The surface we are covering belongs to aminodeoxychorismate/anthranilate synthase component II from Algoriphagus. It is built from a helix bearing acidic side chains, strands that present histidine, lysine and tyrosine, and a loop with exposed phenylalanine and leucine.

Here is the target: MGLLLLDHQDSFTYNLAELITEVTSFPLQIISSSSWQPAFLEDIRGVILSPGPMRPKDHPGLFPCIEACAEKNIPLLGVCLGHQGIGEYFGASLIQLPQVIHGRKKSIEVQPSDELFAGLPTLLEVGLYHSWMLEKDTLPEVLEIIGISAENEIMAIRHREKPIFGIQFHPESFLTPQGAQVMSNFISLCP

And here is our starting minibinder, 89 residues long: QSRIERLLEALEEALEAFMTAGDKEAAHERVMALLEAIKEESGSGKIGRAAHDFSFIFKEDGGNPELARLLIEFIRNNKEELVELARRR

Modelled complex:
Amino acid sequence: MGLLLLDHQDSFTYNLAELITEVTSFPLQIISSSSWQPAFLEDIRGVILSPGPMRPKDHPGLFPCIEACAEKNIPLLGVCLGHQGIGEYFGASLIQLPQVIHGRKKSIEVQPSDELFAGLPTLLEVGLYHSWMLEKDTLPEVLEIIGISAENEIMAIRHREKPIFGIQFHPESFLTPQGAQVMSNFISLCP
Amino acid sequence: QSRIERLLEALEEALEAFMTAGDKEAAHERVMALLEAIKEESGSGKIGRAAHDFSFIFKEDGGNPELARLLIEFIRNNKEELVELARRR
Repeated sequence: MGLLLLDHQDSFTYNLAELITEVTSFPLQIISSSSWQPAFLEDIRGVILSPGPMRPKDHPGLFPCIEACAEKNIPLLGVCLGHQGIGEYFGASLIQLPQVIHGRKKSIEVQPSDELFAGLPTLLEVGLYHSWMLEKDTLPEVLEIIGISAENEIMAIRHREKPIFGIQFHPESFLTPQGAQVMSNFISLCP
Repeated sequence: QSRIERLLEALEEALEAFMTAGDKEAAHERVMALLEAIKEESGSGKIGRAAHDFSFIFKEDGGNPELARLLIEFIRNNKEELVELARRR
């Protein structure tokens, strides 16, 4: 059994895959979201949704993959675009930033009691590369904020009952020094 | 002084020159060439990932001075570790 990385044809997918293989010996299968089929979840212990361009609705396999993981209770981590897709799937809205972020280091406050942030300090330095984010006032009750910026921007979420997590920041970025620990914490939830 | 050490020093100098250059195109090309050489020399690990990230963003954006400054900071803060990791490949 291994991990699935759903690739949204993003330039950072290689670095994300490399980060995953640094923190686990589990086999990693990388599949384009445009080629999504439910059978790809057979013998999969956890799924990572890559960053990607545009919006979640522009990637046909993204919502079906999220739905299948939710139905089968498969651990799921969405990164950037994937995080936005998880939020939208459960009923949140996206808002567009006035200016695209092309690499910014920011300090965010995380919930260290959450499994995703186990062993990490409450303030986490993260790298940001996005033009969209989840609109806080639209976040459904089923989702919980587990990471937030000083400007009240959602930086991490989880499903209250399922092992489903989203992070707006890039754990694979050189701007996210604790990114390997975040990924390792997620993978530890994959049976 | 190892080849990766020379490349990192050259990259730092090229990034500083880029941030102040009047002719951004020539400075941009030098940064891109050094990033590629570092990717080839280091392979995987922190510096390889940083070089890949930065080369992609720098190519797409035509060069972002703030990101260039952050990469210089990353190099300076991690230089000893980065050199040792690159030697292990």

Every structure here is computed, and every outcome comes from comparing modelled interfaces, with nothing measured. Each round mutates the binder that is best so far, which I call the template.

## Round 1: positions 49 and 57

We begin with glycine in place of Arg49 and phenylalanine in place of Ile57, both on the binder's third helix. Arg49 touches the target's Asn15 and Glu18 and forms a salt bridge with Glu22; Ile57 rests on the target's Tyr129.

This pair yields a looser predicted binder, so we keep the starting design. The variant cannot be placed reliably on the target. Losing a salt bridge and gaining a helix-weakening glycine may hurt, but we cannot separate the mutations.

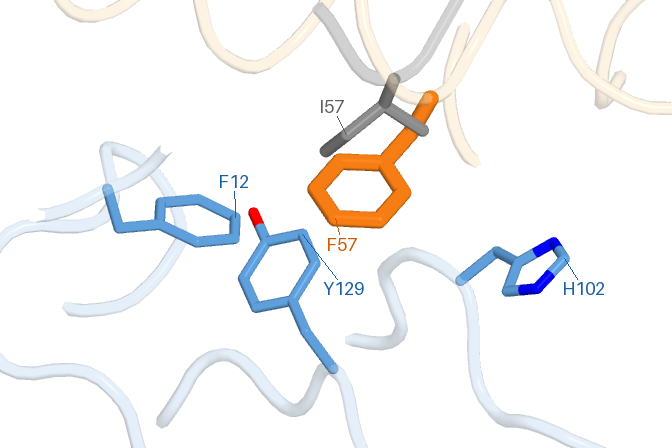
Phenylalanine in place of Ile57, with the old side chain gray, the new one orange, and the target's Phe12, His102 and Tyr129 blue. Dashes in these pictures mark polar contacts in a single prediction; the text counts only contacts that most of the models share.

## Round 2: position 57

Now we try asparagine in place of Ile57, the hydrophobic neighbor of the target's Tyr129.

Predicted binding is greatly improved, and this becomes the template. Asn57 hydrogen-bonds to the backbone of the target's His102. Elsewhere, the binder's Arg49 gains a hydrogen bond to the target's Glu172 backbone, while its Ser44 loses one to Glu18. A small amide probably suits this spot because it satisfies a backbone group that isoleucine cannot.

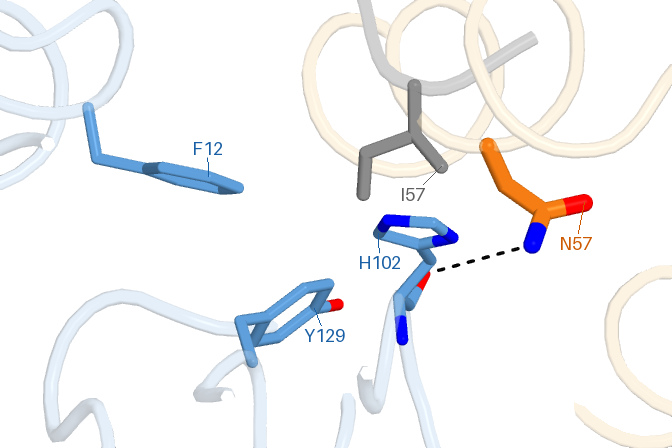
Asparagine in place of Ile57, beside the target's Phe12, His102 and Tyr129.

## Round 3: position 53

Next comes glutamate in place of Asp53, a third-helix residue that hydrogen-bonds to the target's Tyr129, Ser173 and Phe174 backbone.

The variant is expected to keep about the same affinity, and the template stays. Glu53 makes the same hydrogen bonds and also touches the target's Phe12. Apparently either length can deliver the carboxylate.

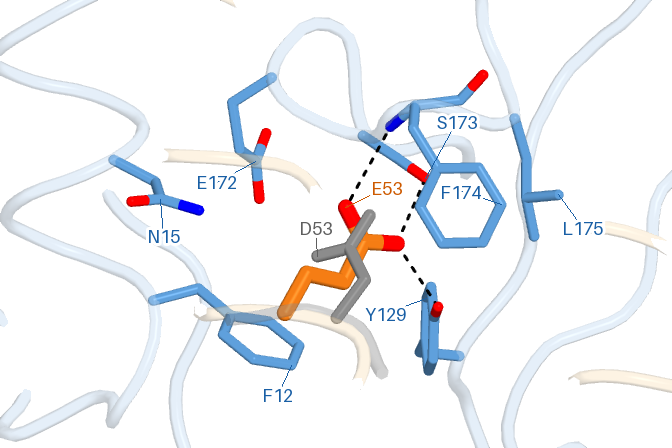
Glutamate in place of Asp53, among target residues including Phe12, Tyr129, Ser173 and Phe174.

## Round 4: positions 57 and 74

We put aspartate in place of Asn57, which bonds to the target's His102 backbone, and tyrosine in place of Phe74, which meets the target's Phe174 from the fourth helix.

This binder is predicted to underperform the template badly, and we drop it. It shifts on the target, and Asp57 has no lasting contact, although Tyr74 still meets Phe174. Aspartate's side chain cannot donate a hydrogen bond as the amide can, a plausible cause, though tyrosine may contribute.

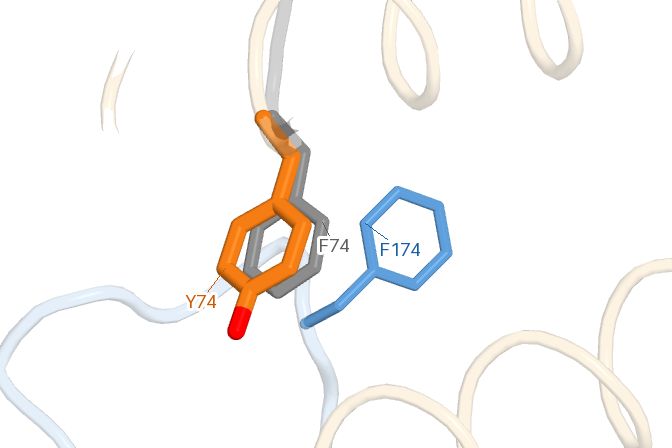
Tyrosine in place of Phe74, beside the target's Phe174.

## Round 5: positions 53 and 74

Consider alanine in place of Asp53 with leucine in place of Phe74. Both original residues touch the target's Phe174, and Asp53 also bonds to Tyr129 and Ser173.

Binding-wise, the modelled variant is severely impaired, so the template stands. No dependable arrangement emerges. Removing the carboxylate's hydrogen bonds is probably costly, but its share of the loss is unknown.

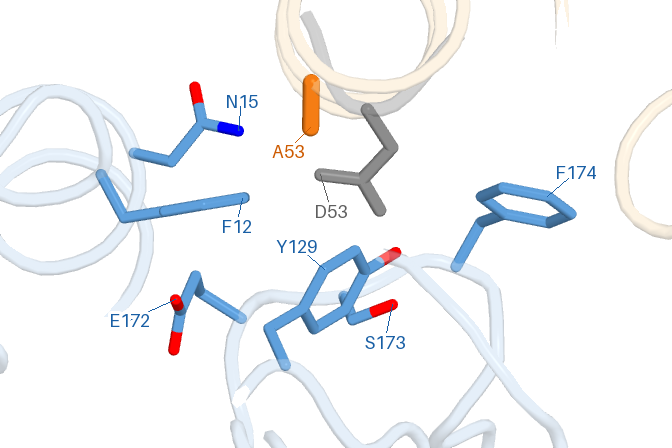
Alanine in place of Asp53, overlaid on the earlier design's pose near the target's Tyr129, Ser173 and Phe174.

## Round 6: position 74

Here the only mutation is methionine in place of Phe74, whose ring lies against the target's Phe174.

The binder bearing methionine falls far below the template in predicted binding and is set aside. Its placement is uncertain, leaving no contacts to read. I infer that a flexible chain substitutes poorly for a flat, rigid ring here.

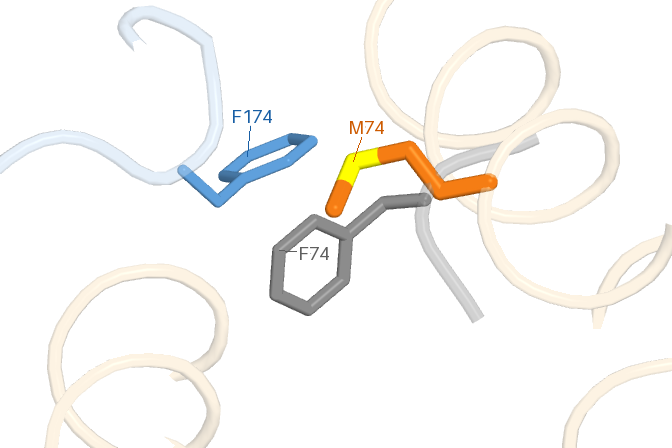
Methionine in place of Phe74, overlaid on the earlier design's pose beside the target's Phe174.

## Round 7: positions 48 and 71

Now take lysine in place of Gly48, on the third helix with no regular target partner, and phenylalanine in place of Leu71, on the fourth against the target's Phe174.

Together they yield a looser computed binder, and neither is kept. Lys48 finds no steady partner, and Phe71 still touches Phe174. Small contacts come and go elsewhere without clearly explaining the loss.

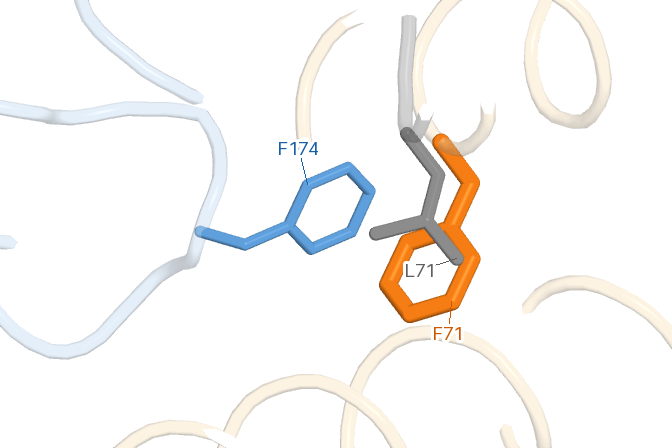
Phenylalanine in place of Leu71, next to the target's Phe174.

## Round 8: positions 60 and 67

We try glutamine in place of both Glu60 and Leu67. Glu60, on the third helix, leans on the target's His102; Leu67, on the fourth, covers the target's Phe174 and Leu175.

Predicted binding is heavily impaired, and we retain the template. Both glutamines merely graze His102. Uncovering the hydrophobic loop is a likely cost, though the weakened contact at position 60 could matter too.

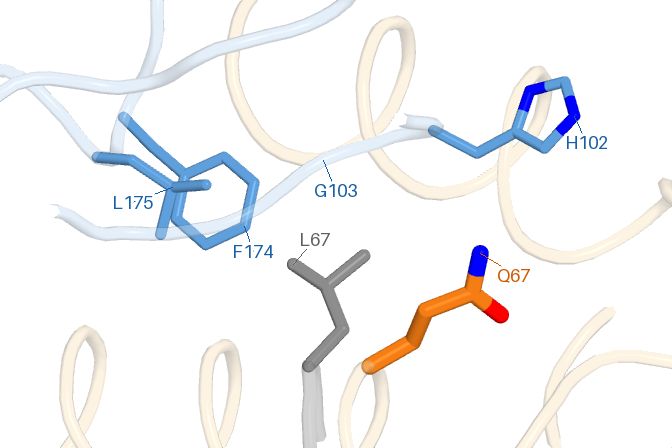
Glutamine in place of Leu67, with the target's His102, Gly103, Phe174 and Leu175.

## Round 9: positions 56 and 57

Next we combine leucine in place of Phe56 with aspartate in place of Asn57. From the third helix, Phe56 nestles among the target's Phe12, His102 and Tyr129, while Asn57 bonds to the His102 backbone.

The variant is expected to lose much of its affinity, so we discard it. It has no trustworthy docked position. Losing the ring, the amide donor or both could be responsible.

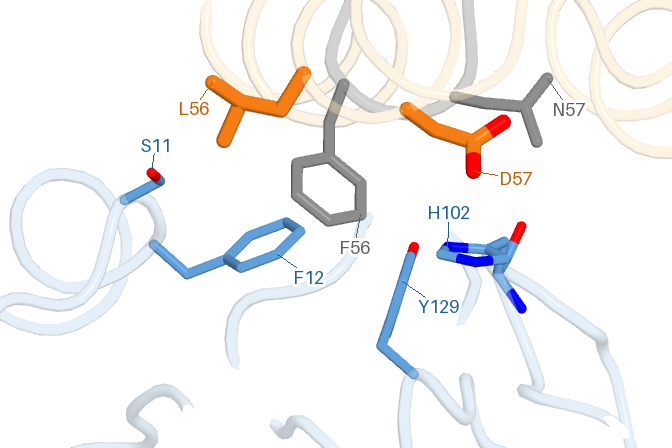
Leucine in place of Phe56 and aspartate in place of Asn57, near the target's Ser11, Phe12, His102 and Tyr129.

## Round 10: positions 45 and 61

At opposite ends of the third helix, we put lysine in place of Gly45 and glutamate in place of Asp61. Gly45 just brushes the target's Glu18; Asp61 hydrogen-bonds to the target's His102.

This binder is predicted to outbind the template and replaces it. Lys45 lies against the target's Glu18 and Glu22, while Glu61 keeps the His102 bond and adds a salt bridge to the target's Arg104. Both bring a longer side chain toward opposite charge, and either may explain the gain.

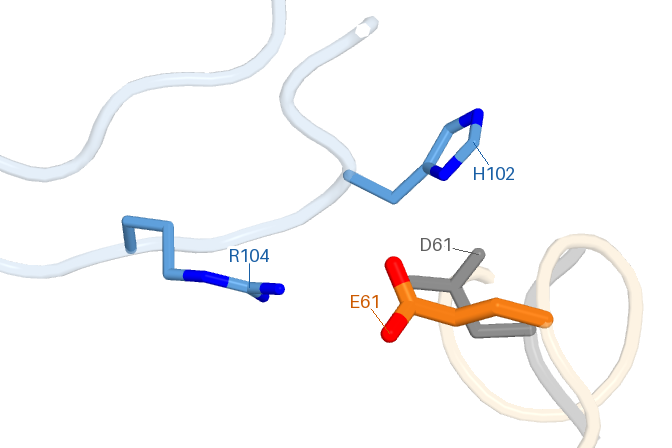
Glutamate in place of Asp61, with the target's His102 and Arg104.

## Round 11: positions 64 and 74

Now we have glycine in place of Asn64, a loop residue skimming the target's Arg104, and leucine in place of Phe74, the partner of the target's Phe174.

In binding terms, the modelled variant is impaired, and we leave it behind. Gly64 makes no persistent contact, while Leu74 still reaches Phe174. Leucine may fit less well than the ring, or glycine may loosen the loop.

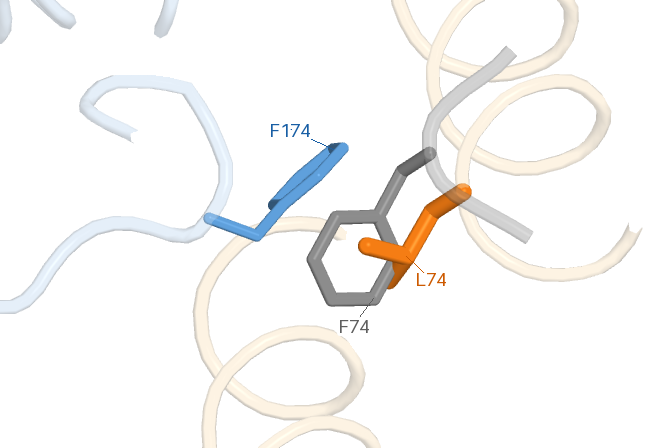
Leucine in place of Phe74, beside the target's Phe174.

## Round 12: position 53

On the current template, we revisit glutamate in place of Asp53, which still bonds to the target's Tyr129, Ser173 and Phe174 backbone.

The binder bearing glutamate is predicted to perform like the template, so aspartate stays. Those bonds survive and a contact with the target's Phe12 appears, while the binder's Glu61 loses its bond to His102. Again, the carboxylate seems to matter more than its reach.

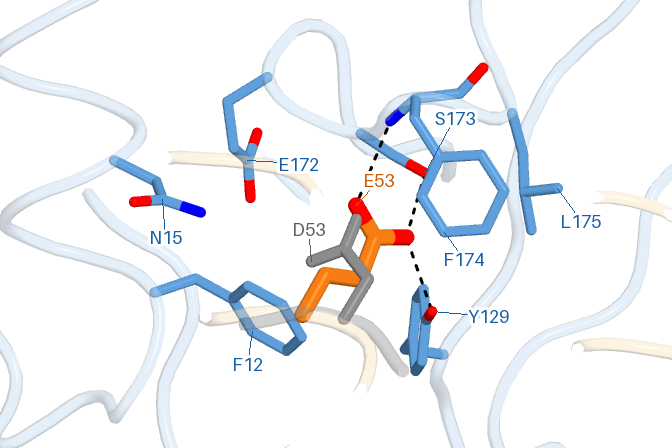
Glutamate in place of Asp53, with target residues including Phe12, Tyr129, Ser173 and Phe174.

## Round 13: positions 56 and 70

We try tyrosine in place of Phe56, amid the target's Phe12, His102 and Tyr129, and aspartate in place of Leu70, which touches the target's Lys105 and Leu175 from the fourth helix.

The pair yields a tighter predicted binder, our new template. Both residues keep their neighbors, and Asp70 adds a salt bridge with Lys105. That charge pairing looks the likelier cause, although this round alone cannot tell us.

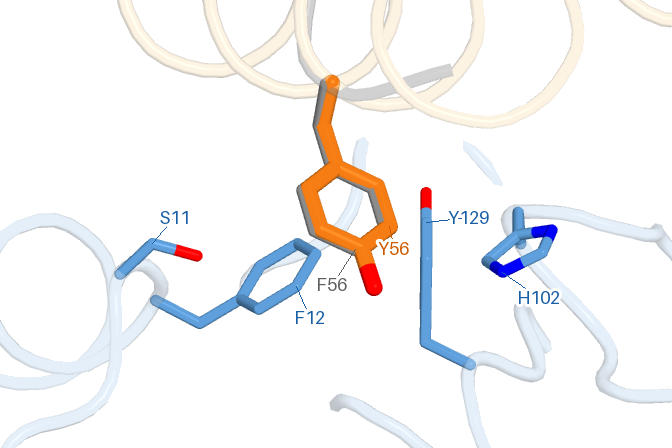
Tyrosine in place of Phe56, with the target's Ser11, Phe12, His102 and Tyr129.

## Round 14: position 56

Now we put phenylalanine in place of Tyr56, removing the hydroxyl from the ring that meets the target's Phe12, His102 and Tyr129.

Predicted binding is essentially preserved, and the template keeps tyrosine. Phenylalanine touches the same residues. The hydroxyl therefore seems dispensable, which points to Asp70 as the source of the previous gain.

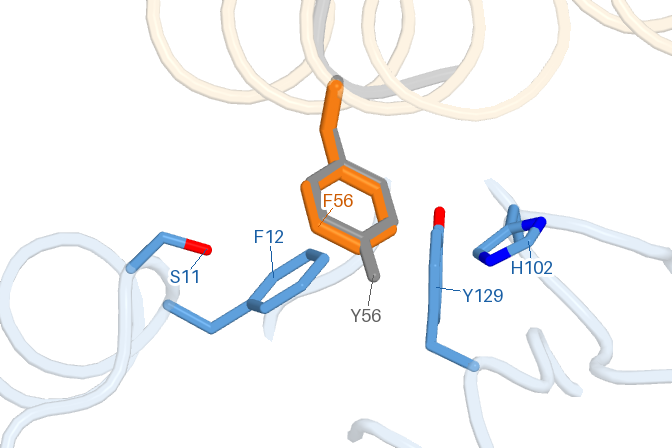
Phenylalanine in place of Tyr56, with the target's Ser11, Phe12, His102 and Tyr129.

## Round 15: positions 57 and 60

Take leucine in place of Asn57 and asparagine in place of Glu60. Asn57 bonds to the backbone of the target's His102, and Glu60 rests against that same residue.

The variant is expected to lose affinity sharply and is not kept. Leu57 touches the target's His102, Gly103 and Tyr129 without the hydrogen bond, and Asn60 still meets His102. The binder's Asp53 also loses hold of Tyr129. Added nonpolar contact probably fails to repay the lost hydrogen bonds, though position 60 may share the blame.

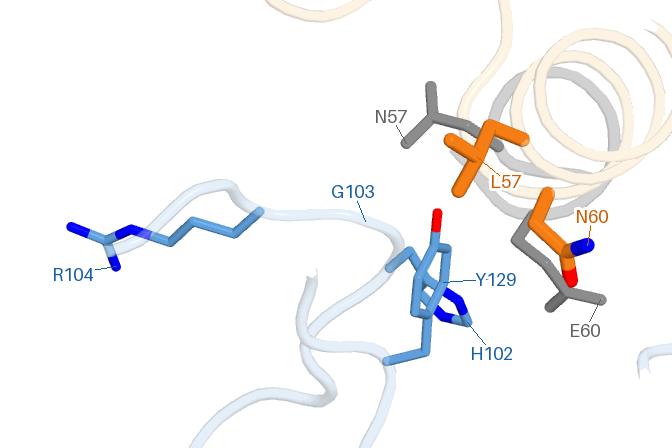
Leucine in place of Asn57 and asparagine in place of Glu60, with the target's His102, Gly103, Arg104 and Tyr129.

## Round 16: position 56

We put valine in place of Tyr56, whose ring spans the target's Phe12, His102 and Tyr129.

This binder is predicted to underperform the template, so tyrosine remains. Val56 reaches only Phe12, presumably because it is too short to span that aromatic cluster.

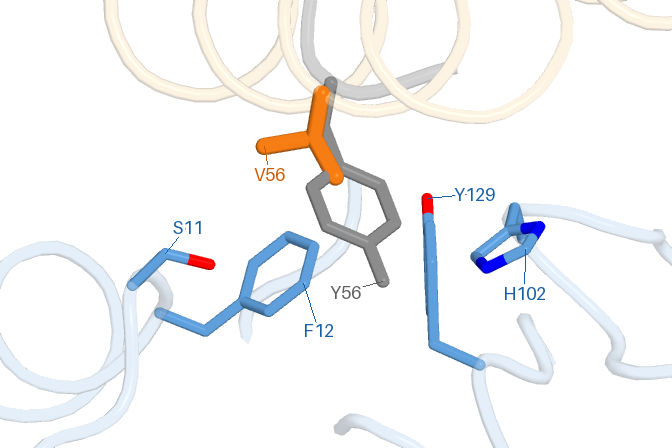
Valine in place of Tyr56, with the target's Ser11, Phe12, His102 and Tyr129.

## What this target wants

Our best design is the template from round 13, predicted to bind far better than the start. It carries Lys45, Tyr56, Asn57, Glu61 and Asp70.

Here is its sequence: QSRIERLLEALEEALEAFMTAGDKEAAHERVMALLEAIKEESGSKKIGRAAHDFSYNFKEEGGNPELARDLIEFIRNNKEELVELARRR

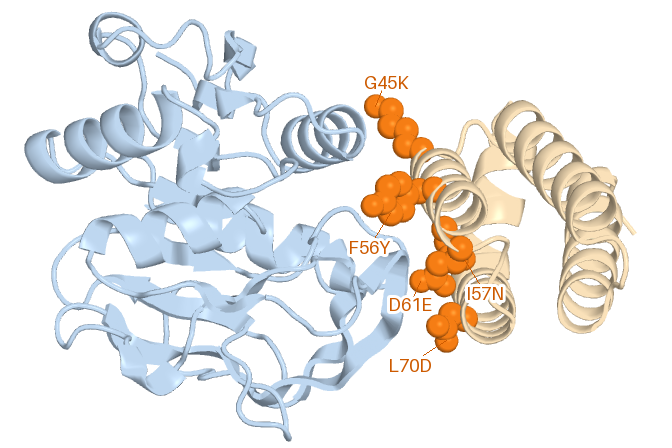
The final complex, with the target pale blue, the binder pale orange, and side chains that differ from the start as orange spheres.

On the binder's third helix, the predictions favor a carboxylate of either length at 53 for the target's Tyr129, Ser173 and Phe174 backbone, phenylalanine or tyrosine at 56 for the aromatic cluster, and asparagine at 57 for the His102 backbone. On the fourth, they favor hydrophobic cover for the target's Phe174, supplied by Leu67, Leu71 and Phe74.

Around that core, they favor complementary charge: the binder's Lys45 and Arg49 facing the target's Glu18 and Glu22, and its Asp70 and Glu73 facing Lys105. Its Glu60 and Glu61 sit against the target's His102, although the bridge to Arg104 is not seen in the final model.

They argue against shrinking the ring at 56 to valine or trading the ring at 74 for methionine. Less certainly, because those mutations come in pairs, they also discourage removing Arg49 or the carboxylate at 53, replacing Asn57 with aspartate or leucine, and making position 67 polar.